# A helical minibinder against a GAF domain-containing protein

## The two chains and the site

The target is a GAF domain-containing protein from Comamonadaceae, and the sequence may be one domain of it. The binder is a minibinder of 79 residues. Every structure and every binding outcome below is computed; none is measured.

Target sequence: MLDIDLTAPTTLLRSVLATGGIVPALALLNDRTQFRFTAIYKLSGEVMRAAHAFDRDSEYRTWLKVVPLGRSFCQHAVEHGEFVTSHASKDQRLMNRPYAGFVESYYGQLLVRNGTPYGTFIHFDLEPRSIGAPEVSFLREVIPQFLDYLD

Starting binder sequence: SREELERAIEEIAEEKGRKFVEDFARARTEDDVRYAVRDFMIASLDAFFARYPDPEASQIERALDIFQEAVERLIREAR

Predicted complex (target, then binder):
Amino acid sequence: MLDIDLTAPTTLLRSVLATGGIVPALALLNDRTQFRFTAIYKLSGEVMRAAHAFDRDSEYRTWLKVVPLGRSFCQHAVEHGEFVTSHASKDQRLMNRPYAGFVESYYGQLLVRNGTPYGTFIHFDLEPRSIGAPEVSFLREVIPQFLDYLD
Amino acid sequence: SREELERAIEEIAEEKGRKFVEDFARARTEDDVRYAVRDFMIASLDAFFARYPDPEASQIERALDIFQEAVERLIREAR
Repeated sequence: MLDIDLTAPTTLLRSVLATGGIVPALALLNDRTQFRFTAIYKLSGEVMRAAHAFDRDSEYRTWLKVVPLGRSFCQHAVEHGEFVTSHASKDQRLMNRPYAGFVESYYGQLLVRNGTPYGTFIHFDLEPRSIGAPEVSFLREVIPQFLDYLD
Repeated sequence: SREELERAIEEIAEEKGRKFVEDFARARTEDDVRYAVRDFMIASLDAFFARYPDPEASQIERALDIFQEAVERLIREAR
């Protein structure tokens, strides 16, 4: 019975992605959360490059465009397939965090295309934010829809 | 050159550090300090990317190290 409700968001995402492209689809997923930013970063050597980004506040700051992998939360998502922190300044796993020093919350999932790591899908914020298990489960199901649209 | 890069980074840190000193002096809570540090780091990185729009990973890491060291020094000097 509850699966019917989850089908509608999945179908809406597919439609937005097909008709509006990646950024409108990121905005749709962002609207389900309190995170300020939703993005897809492409792994490129030693850096993560923002392939597509949505900023709820529409500032789109330059420091978001390129992040060294070893100085980003994405290193953990790449290593483990997924990474979550709701309060980075209180998370003991995050000892050295140049960008993490002002990013307080993060959800990231490794994107694999044709058996090869592509990059990450992420939600993040400069403020503490949380993400519940049902939303994480939903994201795991729908994030693969982006793969056919990525360069 | 590397020396030119580091000098440019240090100039940015000196410039943005002046506002940080003002913000830190007015800070009343731990959150105020955290926001002042965040604002310094963001403003400094914005200035760095404006000057170096396609930097290598090592250049970004060097900028982060210098900016972090600078703000830590400014906090020590204010205490």

The starting binder meets the target mainly through helices 2 and 3. On helix 2, I42, L45 and F49 pack against the target's W63, and the first two also reach its F102. Around them sit charged pairs: the binder's R34 with the target's E104, R38 with E127, and D46 with R61. On helix 3, I60 and E61 pack on the target's P68, L64 packs on R71 and Y99, and D65 forms a salt bridge with R71. D54, in the loop between these helices, pairs with R49. The site is therefore a greasy, partly aromatic patch with charges at its edges.

## R34→Y, L45→W, D54→E, I60→L

This candidate changes two helix 2 residues, one loop residue and one helix 3 residue. It is expected to be a much weaker binder than the current lead, the starting design, which stays in place. In the lead, R34 pairs with the target's E104, L45 packs on W63, Y99 and F102, D54 pairs with R49, and I60 packs on V66 and P68. The model finds no reliable pose for the variant. Tyrosine cannot replace arginine's charge, which may contribute, but the four swaps cannot be separated.

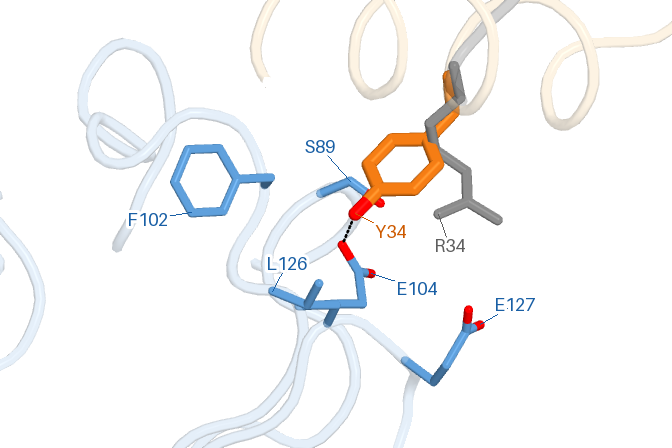
Close-up of R34→Y, with the old side chain in gray, the new one in orange and the target's S89, F102, E104, L126 and E127 in blue. Here and below, any dashes link polar atoms that lie close in one sampled model; the text counts only contacts that most of the models share.

## Y35→W, D46→L, L64→I

Two swaps fall on helix 2 and one on helix 3. Predicted binding is greatly reduced, and the current lead is kept. Y35 has only marginal contact with the target's E127, whereas D46 forms a salt bridge with R61 and a hydrogen bond to T62, and L64 packs on R71 and Y99. No dependable pose emerges for the variant. Leucine at 46 can make neither polar contact, a plausible part of the loss, though not one this combination isolates.

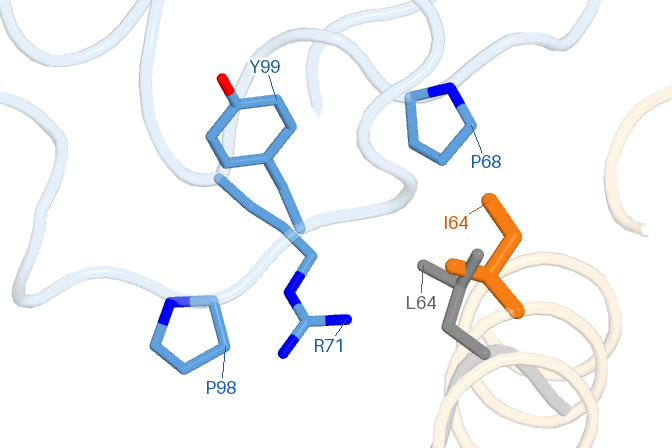
Close-up of L64→I, with the target's P68, R71, P98 and Y99.

## L64→F

This single swap puts a larger, aromatic side chain on helix 3. The candidate is expected to be a weaker binder, so the current lead remains. L64 packs on the target's R71 and Y99; F64 keeps both and adds P68. The binder's D46 also gains packing on W63 and a hydrogen bond to that residue's backbone. The contacts do not explain the result, since on paper they only increase.

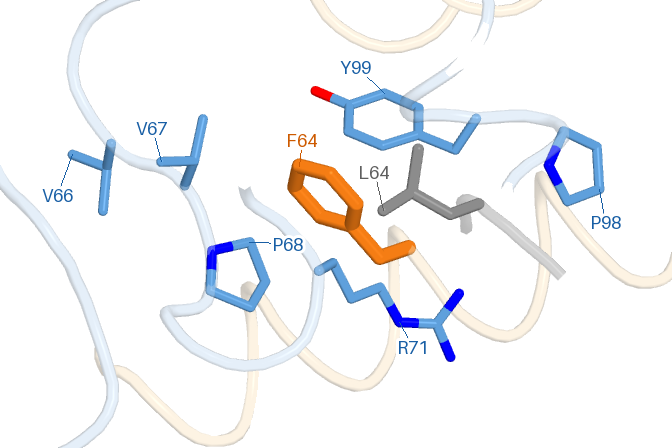
Close-up of L64→F, with the target's V66, V67, P68, R71, P98 and Y99.

## R34→Y, D46→Y, F49→L, L64→E

Three helix 2 swaps are joined by one on helix 3. Predicted binding is much reduced, and the lead does not change. The old residues cover much of the site: R34 pairs with the target's E104, D46 contacts R61 and T62, F49 packs on T62 and W63, and L64 lies on R71 and Y99. The variant has no trustworthy pose. Two charged residues become uncharged here, which probably costs salt bridges, but the blame cannot be divided among the swaps.

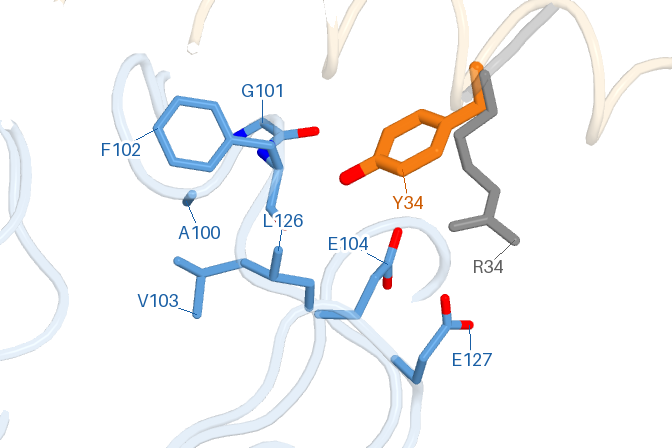
Close-up of R34→Y, with the variant laid onto the earlier design's pose and the target's A100, G101, F102, V103, E104, L126 and E127.

## I42→V, L45→V, D46→L, L64→S

The swaps trim three hydrophobic side chains and remove one acid. The result is expected to be a much weaker binder, and the current lead stands. I42 packs on the target's W63 and F102, L45 on those two and Y99, and L64 on R71 and Y99, while D46 holds R61 and T62. None of this survives in a confident model. Smaller side chains likely fill the aromatic patch less well, although the loss of D46 is an equally open explanation.

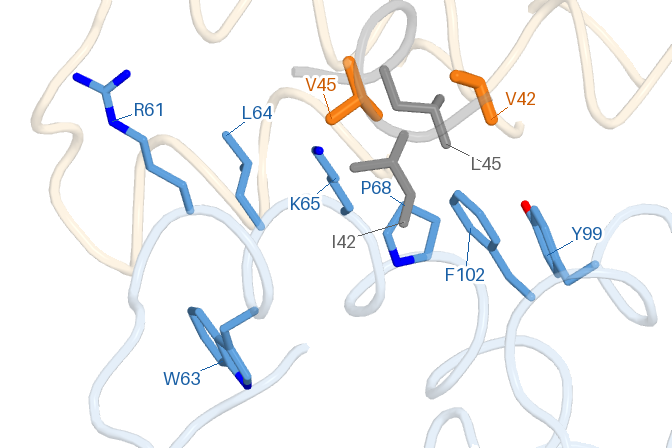
Close-up of L45→V and I42→V, with the target's R61, W63, L64, K65, P68, Y99 and F102.

## D54→E

This loop swap keeps the negative charge and lengthens the side chain. Predicted binding is essentially unchanged, and the current lead is retained. D54 forms a salt bridge with the target's R49; E54 forms one with K65 instead, and the binder's R34 gains packing on E104. One basic partner appears to substitute for the other, which would fit the level outcome.

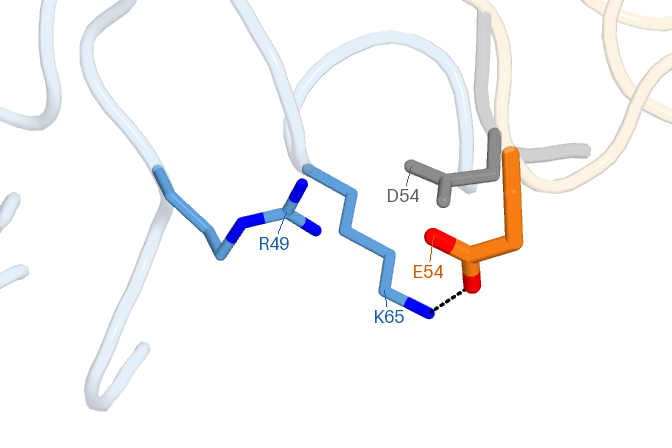
Close-up of D54→E, with the target's R49 and K65.

## R38→W

On helix 2, a charged side chain gives way to a large aromatic one. The candidate is expected to be a weaker binder and is not carried forward. R38 packs on the target's F102 and forms a salt bridge with E127. W38 still packs on F102 and adds L126, but the salt bridge is gone, and the binder's I42 and L45 both lose their contact with F102. The unpaired charge on E127 may account for some of the loss.

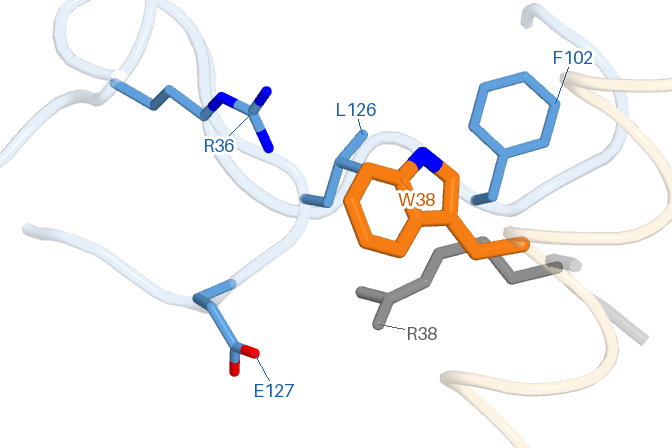
Close-up of R38→W, with the target's R36, F102, L126 and E127.

## Y35→F, M41→K, D54→S, A57→N

Four swaps spread over helix 2, the loop and helix 3. Predicted binding is reduced, and the lead stays as it is. F35 is as marginal beside the target's E127 as Y35 was. K41 keeps M41's packing on F102 and adds a hydrogen bond to the backbone of P98. N57 keeps A57's packing on E46, with a hydrogen bond to it and new packing on V47. S54, however, loses D54's salt bridge with R49. Elsewhere, the binder's R34 gains contacts with E104 and E127, L64 gains P68, and L45 loses Y99. Serine's lack of charge is a possible cost, but the mixed changes leave the cause unsettled.

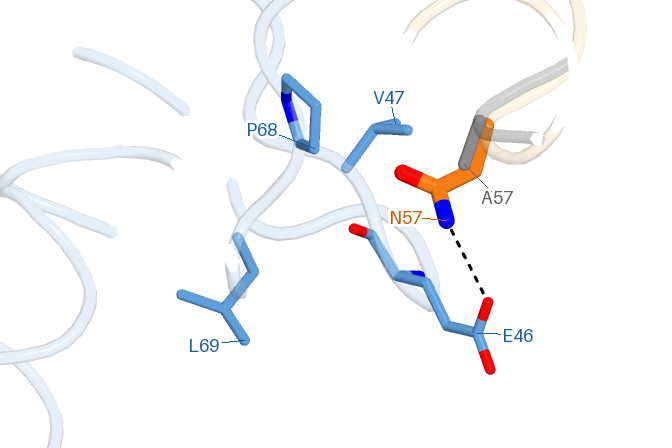
Close-up of A57→N, with the target's E46, V47, P68 and L69.

## D65→P

Proline replaces an acid on helix 3. This candidate, too, is expected to be a weaker binder, and the current lead holds. D65 forms a salt bridge with the target's R71; P65 has no steady contact. The whole pose shifts, and the binder's L64 loses R71 while L45 loses Y99. Proline has no charge to offer R71 and fits poorly within helices, so both effects may be at work.

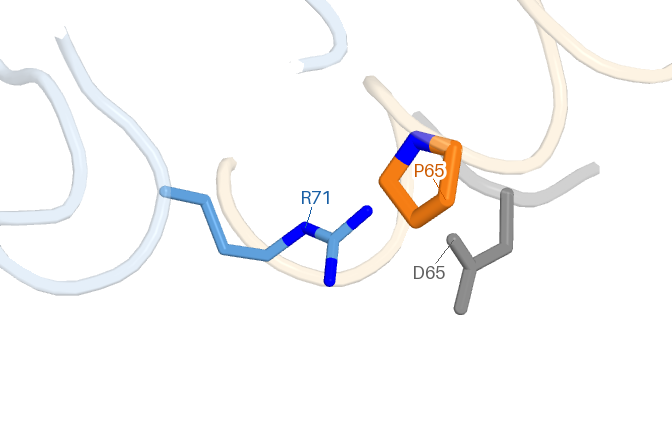
Close-up of D65→P, with the target's R71.

## V21→A, A43→G, A50→E

These swaps sit on helices 1 and 2, at positions with no steady target contact before or after. Predicted binding is unchanged, and the lead is kept. The binder's D46 gains a hydrogen bond to the backbone of the target's W63, and L45 loses Y99. The even result is in keeping with swaps made away from the interface.

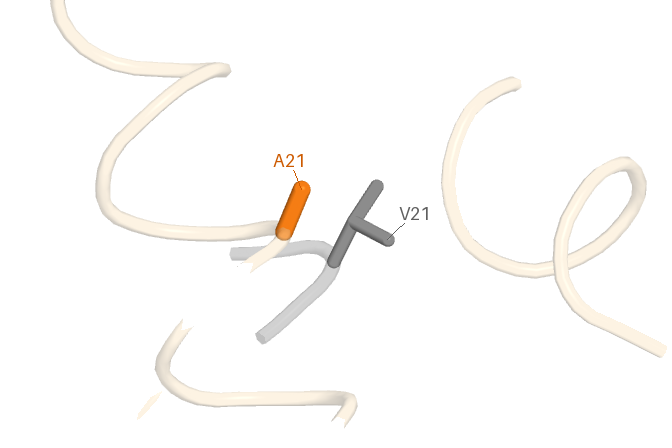
Close-up of V21→A, with no target residue near enough to be drawn.

## R34→K, I42→V, L45→V, E61→R

Three helix 2 swaps and a charge reversal on helix 3 make up this candidate. It is expected to be a much weaker binder, leaving the lead untouched. R34 pairs with the target's E104, I42 and L45 pack on W63 and F102, with L45 also on Y99, and E61 packs on P68 and R71. The variant has no reliable pose. Arginine at 61 would bring like charge towards R71, a likely penalty, but the trimmed side chains may matter as much.

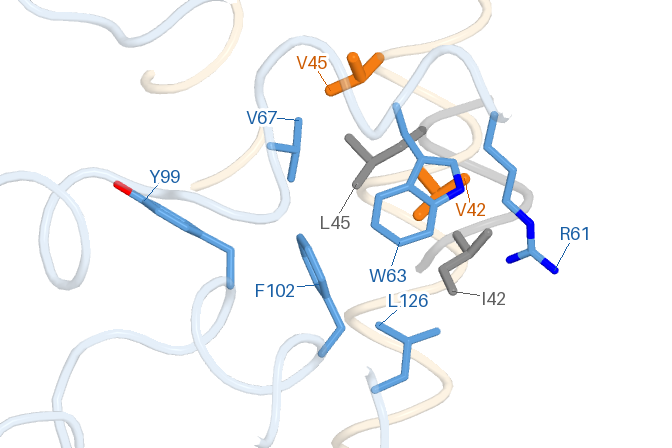
Close-up of L45→V and I42→V, with the target's R61, W63, V67, Y99, F102 and L126.

## V37→A

This is a small reduction in size on helix 2. Predicted binding is improved, and the candidate becomes the current lead. Neither V37 nor A37 has a steady target contact. Around them, the binder's D46 gains a hydrogen bond to the backbone of the target's W63 and L64 gains packing on P68, while L45 gives up Y99. The smaller side chain may let helix 2 settle slightly differently, though the contacts do not prove it.

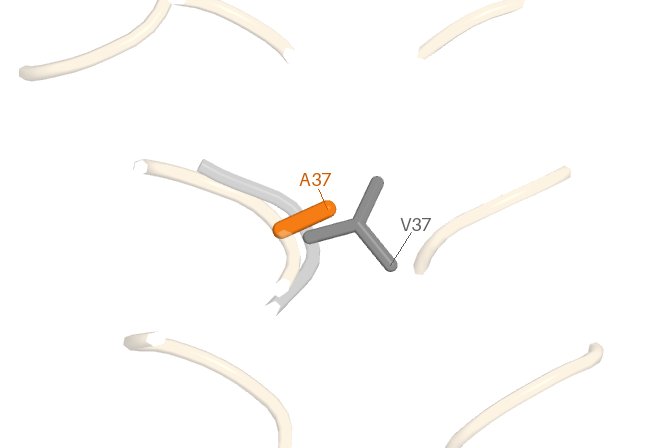
Close-up of V37→A, with no target residue near enough to be drawn.

## L45→F, E56→D, A57→E, L64→V

The swaps touch helix 2, the loop and helix 3. Predicted binding falls sharply, and the lead with A37 is retained. In it, L45 packs on the target's W63 and F102, E56 is only marginally near V47, A57 packs on E46 and P68, and L64 on P68, P98 and Y99. The variant yields no confident pose. Glutamate at 57 would place an acid near the acidic E46, a probable disadvantage, but not one that can be singled out.

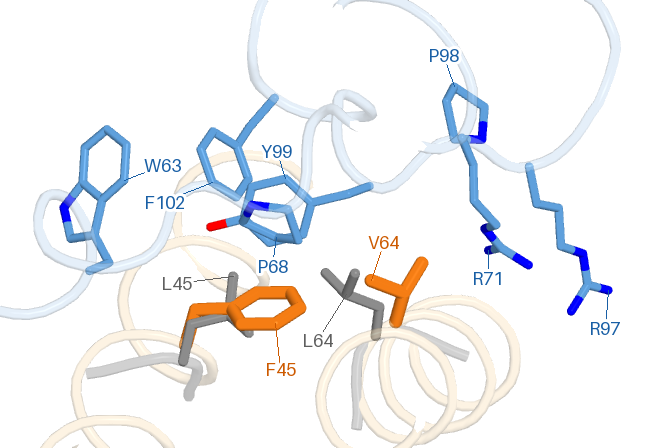
Close-up of L64→V and L45→F, with the target's W63, P68, R71, R97, P98, Y99 and F102.

## R34→E, L45→A, D46→F

All three swaps lie on helix 2. The candidate is expected to be a much weaker binder and is set aside. R34 lies close to the target's E104 and E127, L45 packs on W63 and F102, and D46 combines a salt bridge with R61 and hydrogen bonds to T62 and to the backbones of T62 and W63. The model cannot place the variant reliably. An acid at 34 would probably be repelled by the two target acids, yet the other swaps also remove established contacts.

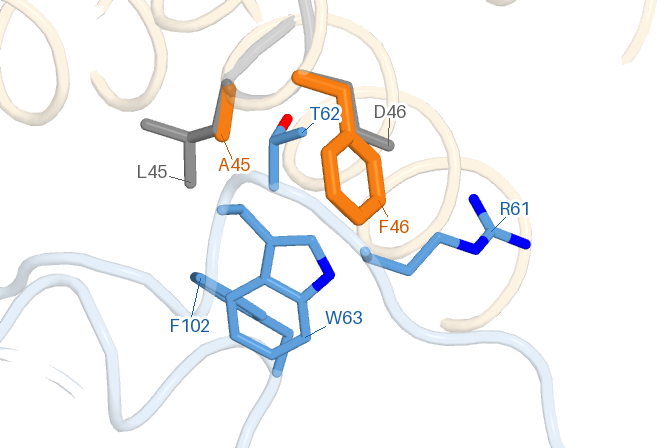
Close-up of D46→F and L45→A, with the variant laid onto the earlier design's pose and the target's R61, T62, W63 and F102.

## M41→Y, I42→L, E61→I, L64→F

Two swaps on helix 2 join two on helix 3. Predicted binding is improved, and this candidate becomes the current lead. Y41 keeps M41's packing on the target's F102, and L42 keeps I42's on W63 and F102. I61 exchanges E61's contact with R71 for one with E46 while staying on P68. F64 leaves P98 and Y99 for V67 and R71, also keeping P68. The binder's D54 loses its salt bridge with R49, D46 loses its hydrogen bond to the W63 backbone, and A57 moves from E46 to V47. Added hydrophobic surface over P68 and V67 may outweigh these losses, but no single swap can claim the gain.

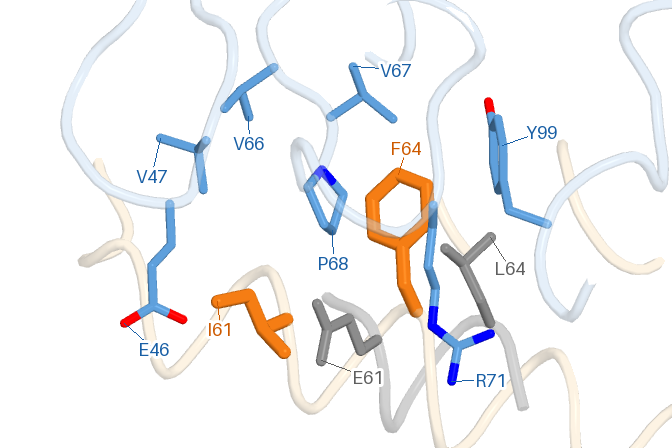
Close-up of L64→F and E61→I, with the target's E46, V47, V66, V67, P68, R71 and Y99.

## K16→E, R34→H, A43→M

One swap is on helix 1 and two are on helix 2. Predicted binding is improved again, and the candidate takes over as the current lead. Residue 16 has no steady target contact in either form, and residue 43 stays at the margin of the target's R61. R34 gives up its salt bridge with E104, and H34 packs on F102. The binder's A37 also reaches F102, and D46 adds packing on R61 and a hydrogen bond to the T62 backbone. In exchange, L42 and L45 lose F102, and R38 loses a hydrogen bond to the L126 backbone. Histidine's aromatic ring plausibly suits F102, but the three swaps are not separated.

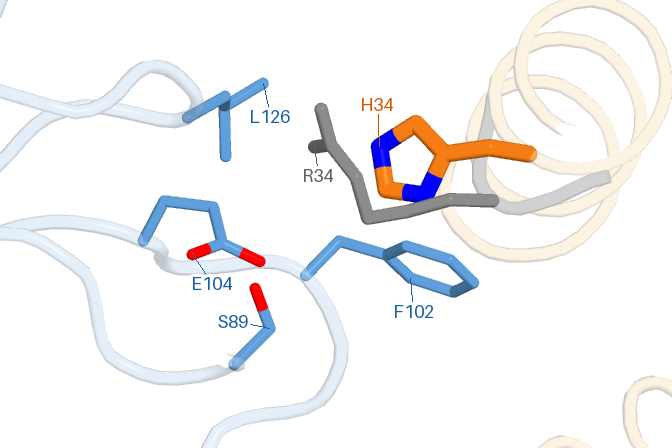
Close-up of R34→H, with the target's S89, F102, E104 and L126.

## L42→K, L45→Y, D46→I, P53→A

Three neighbouring helix 2 residues and one loop residue change. The candidate is expected to be a much weaker binder, and the current lead remains. L42 and L45 pack on the target's W63, D46 grips R61, T62 and the W63 backbone, and P53 makes a hydrogen bond to K65 through its own backbone. No credible pose is found. Isoleucine cannot form D46's salt bridge, which likely hurts, alongside whatever the other swaps contribute.

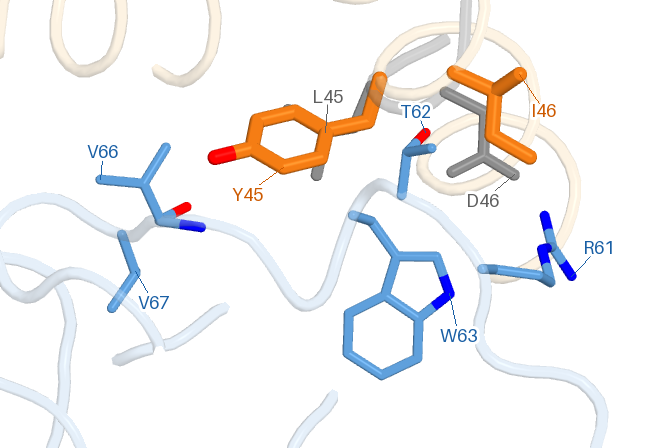
Close-up of D46→I and L45→Y, with the variant laid onto the earlier design's pose and the target's R61, T62, W63, V66 and V67.

## L42→I, M43→A, F64→L

These swaps return three positions to their starting residues while the rest of the lead stays. Predicted binding is much reduced, and the lead is kept. L42 packs on the target's W63, M43 is marginal near R61, and F64 packs on V67, P68 and R71. The variant loses its confident pose. Leucine at 64 offers less surface than phenylalanine, a possible factor, but the size of the drop is not explained by the contacts.

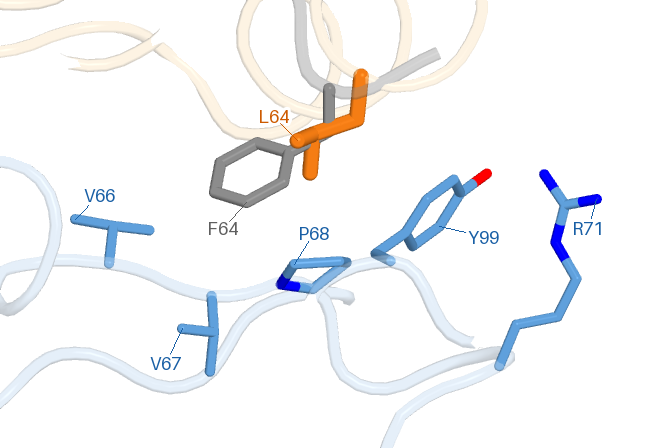
Close-up of F64→L, with the target's V66, V67, P68, R71 and Y99.

## A37→G, D46→E, F49→S

All three swaps are on helix 2. The candidate is expected to be a much weaker binder, so the lead is unchanged. G37 loses A37's packing on the target's F102. E46 keeps the salt bridge with R61 and packs on W63, but lacks D46's hydrogen bonds to T62 and to the T62 and W63 backbones. S49 packs only on T62, where F49 also covers W63, K65 and V66. The binder's H34 loses F102, L45 loses W63, and P53 loses its backbone hydrogen bond to K65; L42 gains F102 and D54 regains R49. Serine is small and polar, so the lost hydrophobic cover is a likely contributor, though not an isolated one.

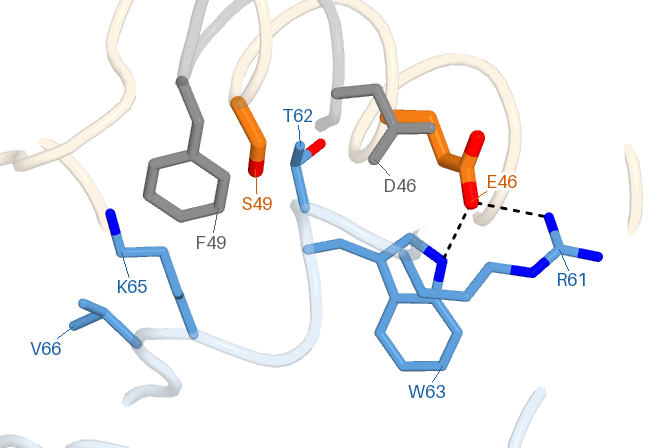
Close-up of D46→E and F49→S, with the target's R61, T62, W63, K65 and V66.

## The final design

The overall best is the lead that carries K16→E, R34→H, V37→A, M41→Y, I42→L, A43→M, E61→I and L64→F. Its predicted binding is much improved over the starting design, with a confident modelled interface.

Final binder sequence: SREELERAIEEIAEEEGRKFVEDFARARTEDDVHYAARDFYLMSLDAFFARYPDPEASQIIRAFDIFQEAVERLIREAR

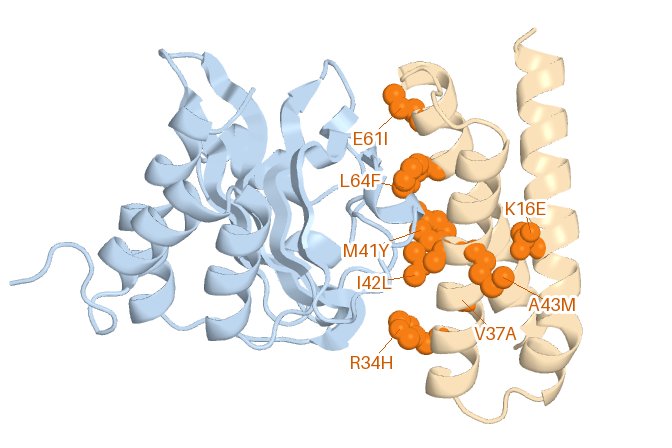
The whole final complex, with the target in pale blue, the binder in pale orange and the side chains that differ from the start as orange spheres.

## What this target wants from a binder

The predictions favor a hydrophobic helix 2 face against the target's W63 and F102. Leucine at 45 is the safest choice: tryptophan, valine, phenylalanine, alanine and tyrosine all appear in much weaker candidates, though always with other swaps. Leucine at 42 and phenylalanine at 49 belong to the best design, and their replacements carry the same caveat. Tyrosine at 41 and histidine at 34 both sit on F102 in that design, but each arrived in a group.

Aspartate at 46 is favored for its contacts with R61, T62 and W63. Every replacement, even glutamate, falls in a much weaker candidate, again never alone. The single swaps speak more clearly: arginine at 38 is preferred to tryptophan beside E127, aspartate at 65 to proline beside R71, and alanine at 37 to valine. At 54, aspartate and glutamate are predicted to be equivalent, and the best design does without the salt bridge to R49.

On helix 3, isoleucine at 60 and 61 and phenylalanine at 64 cover the strand residues around P68. Position 64 depends on context: phenylalanine alone weakens the predicted binding of the starting design, yet it is part of a later improvement. The predictions therefore advise against trimming or adding charge to the hydrophobic core, removing the acids that face R61 and R71, and judging a swap apart from the side chains around it.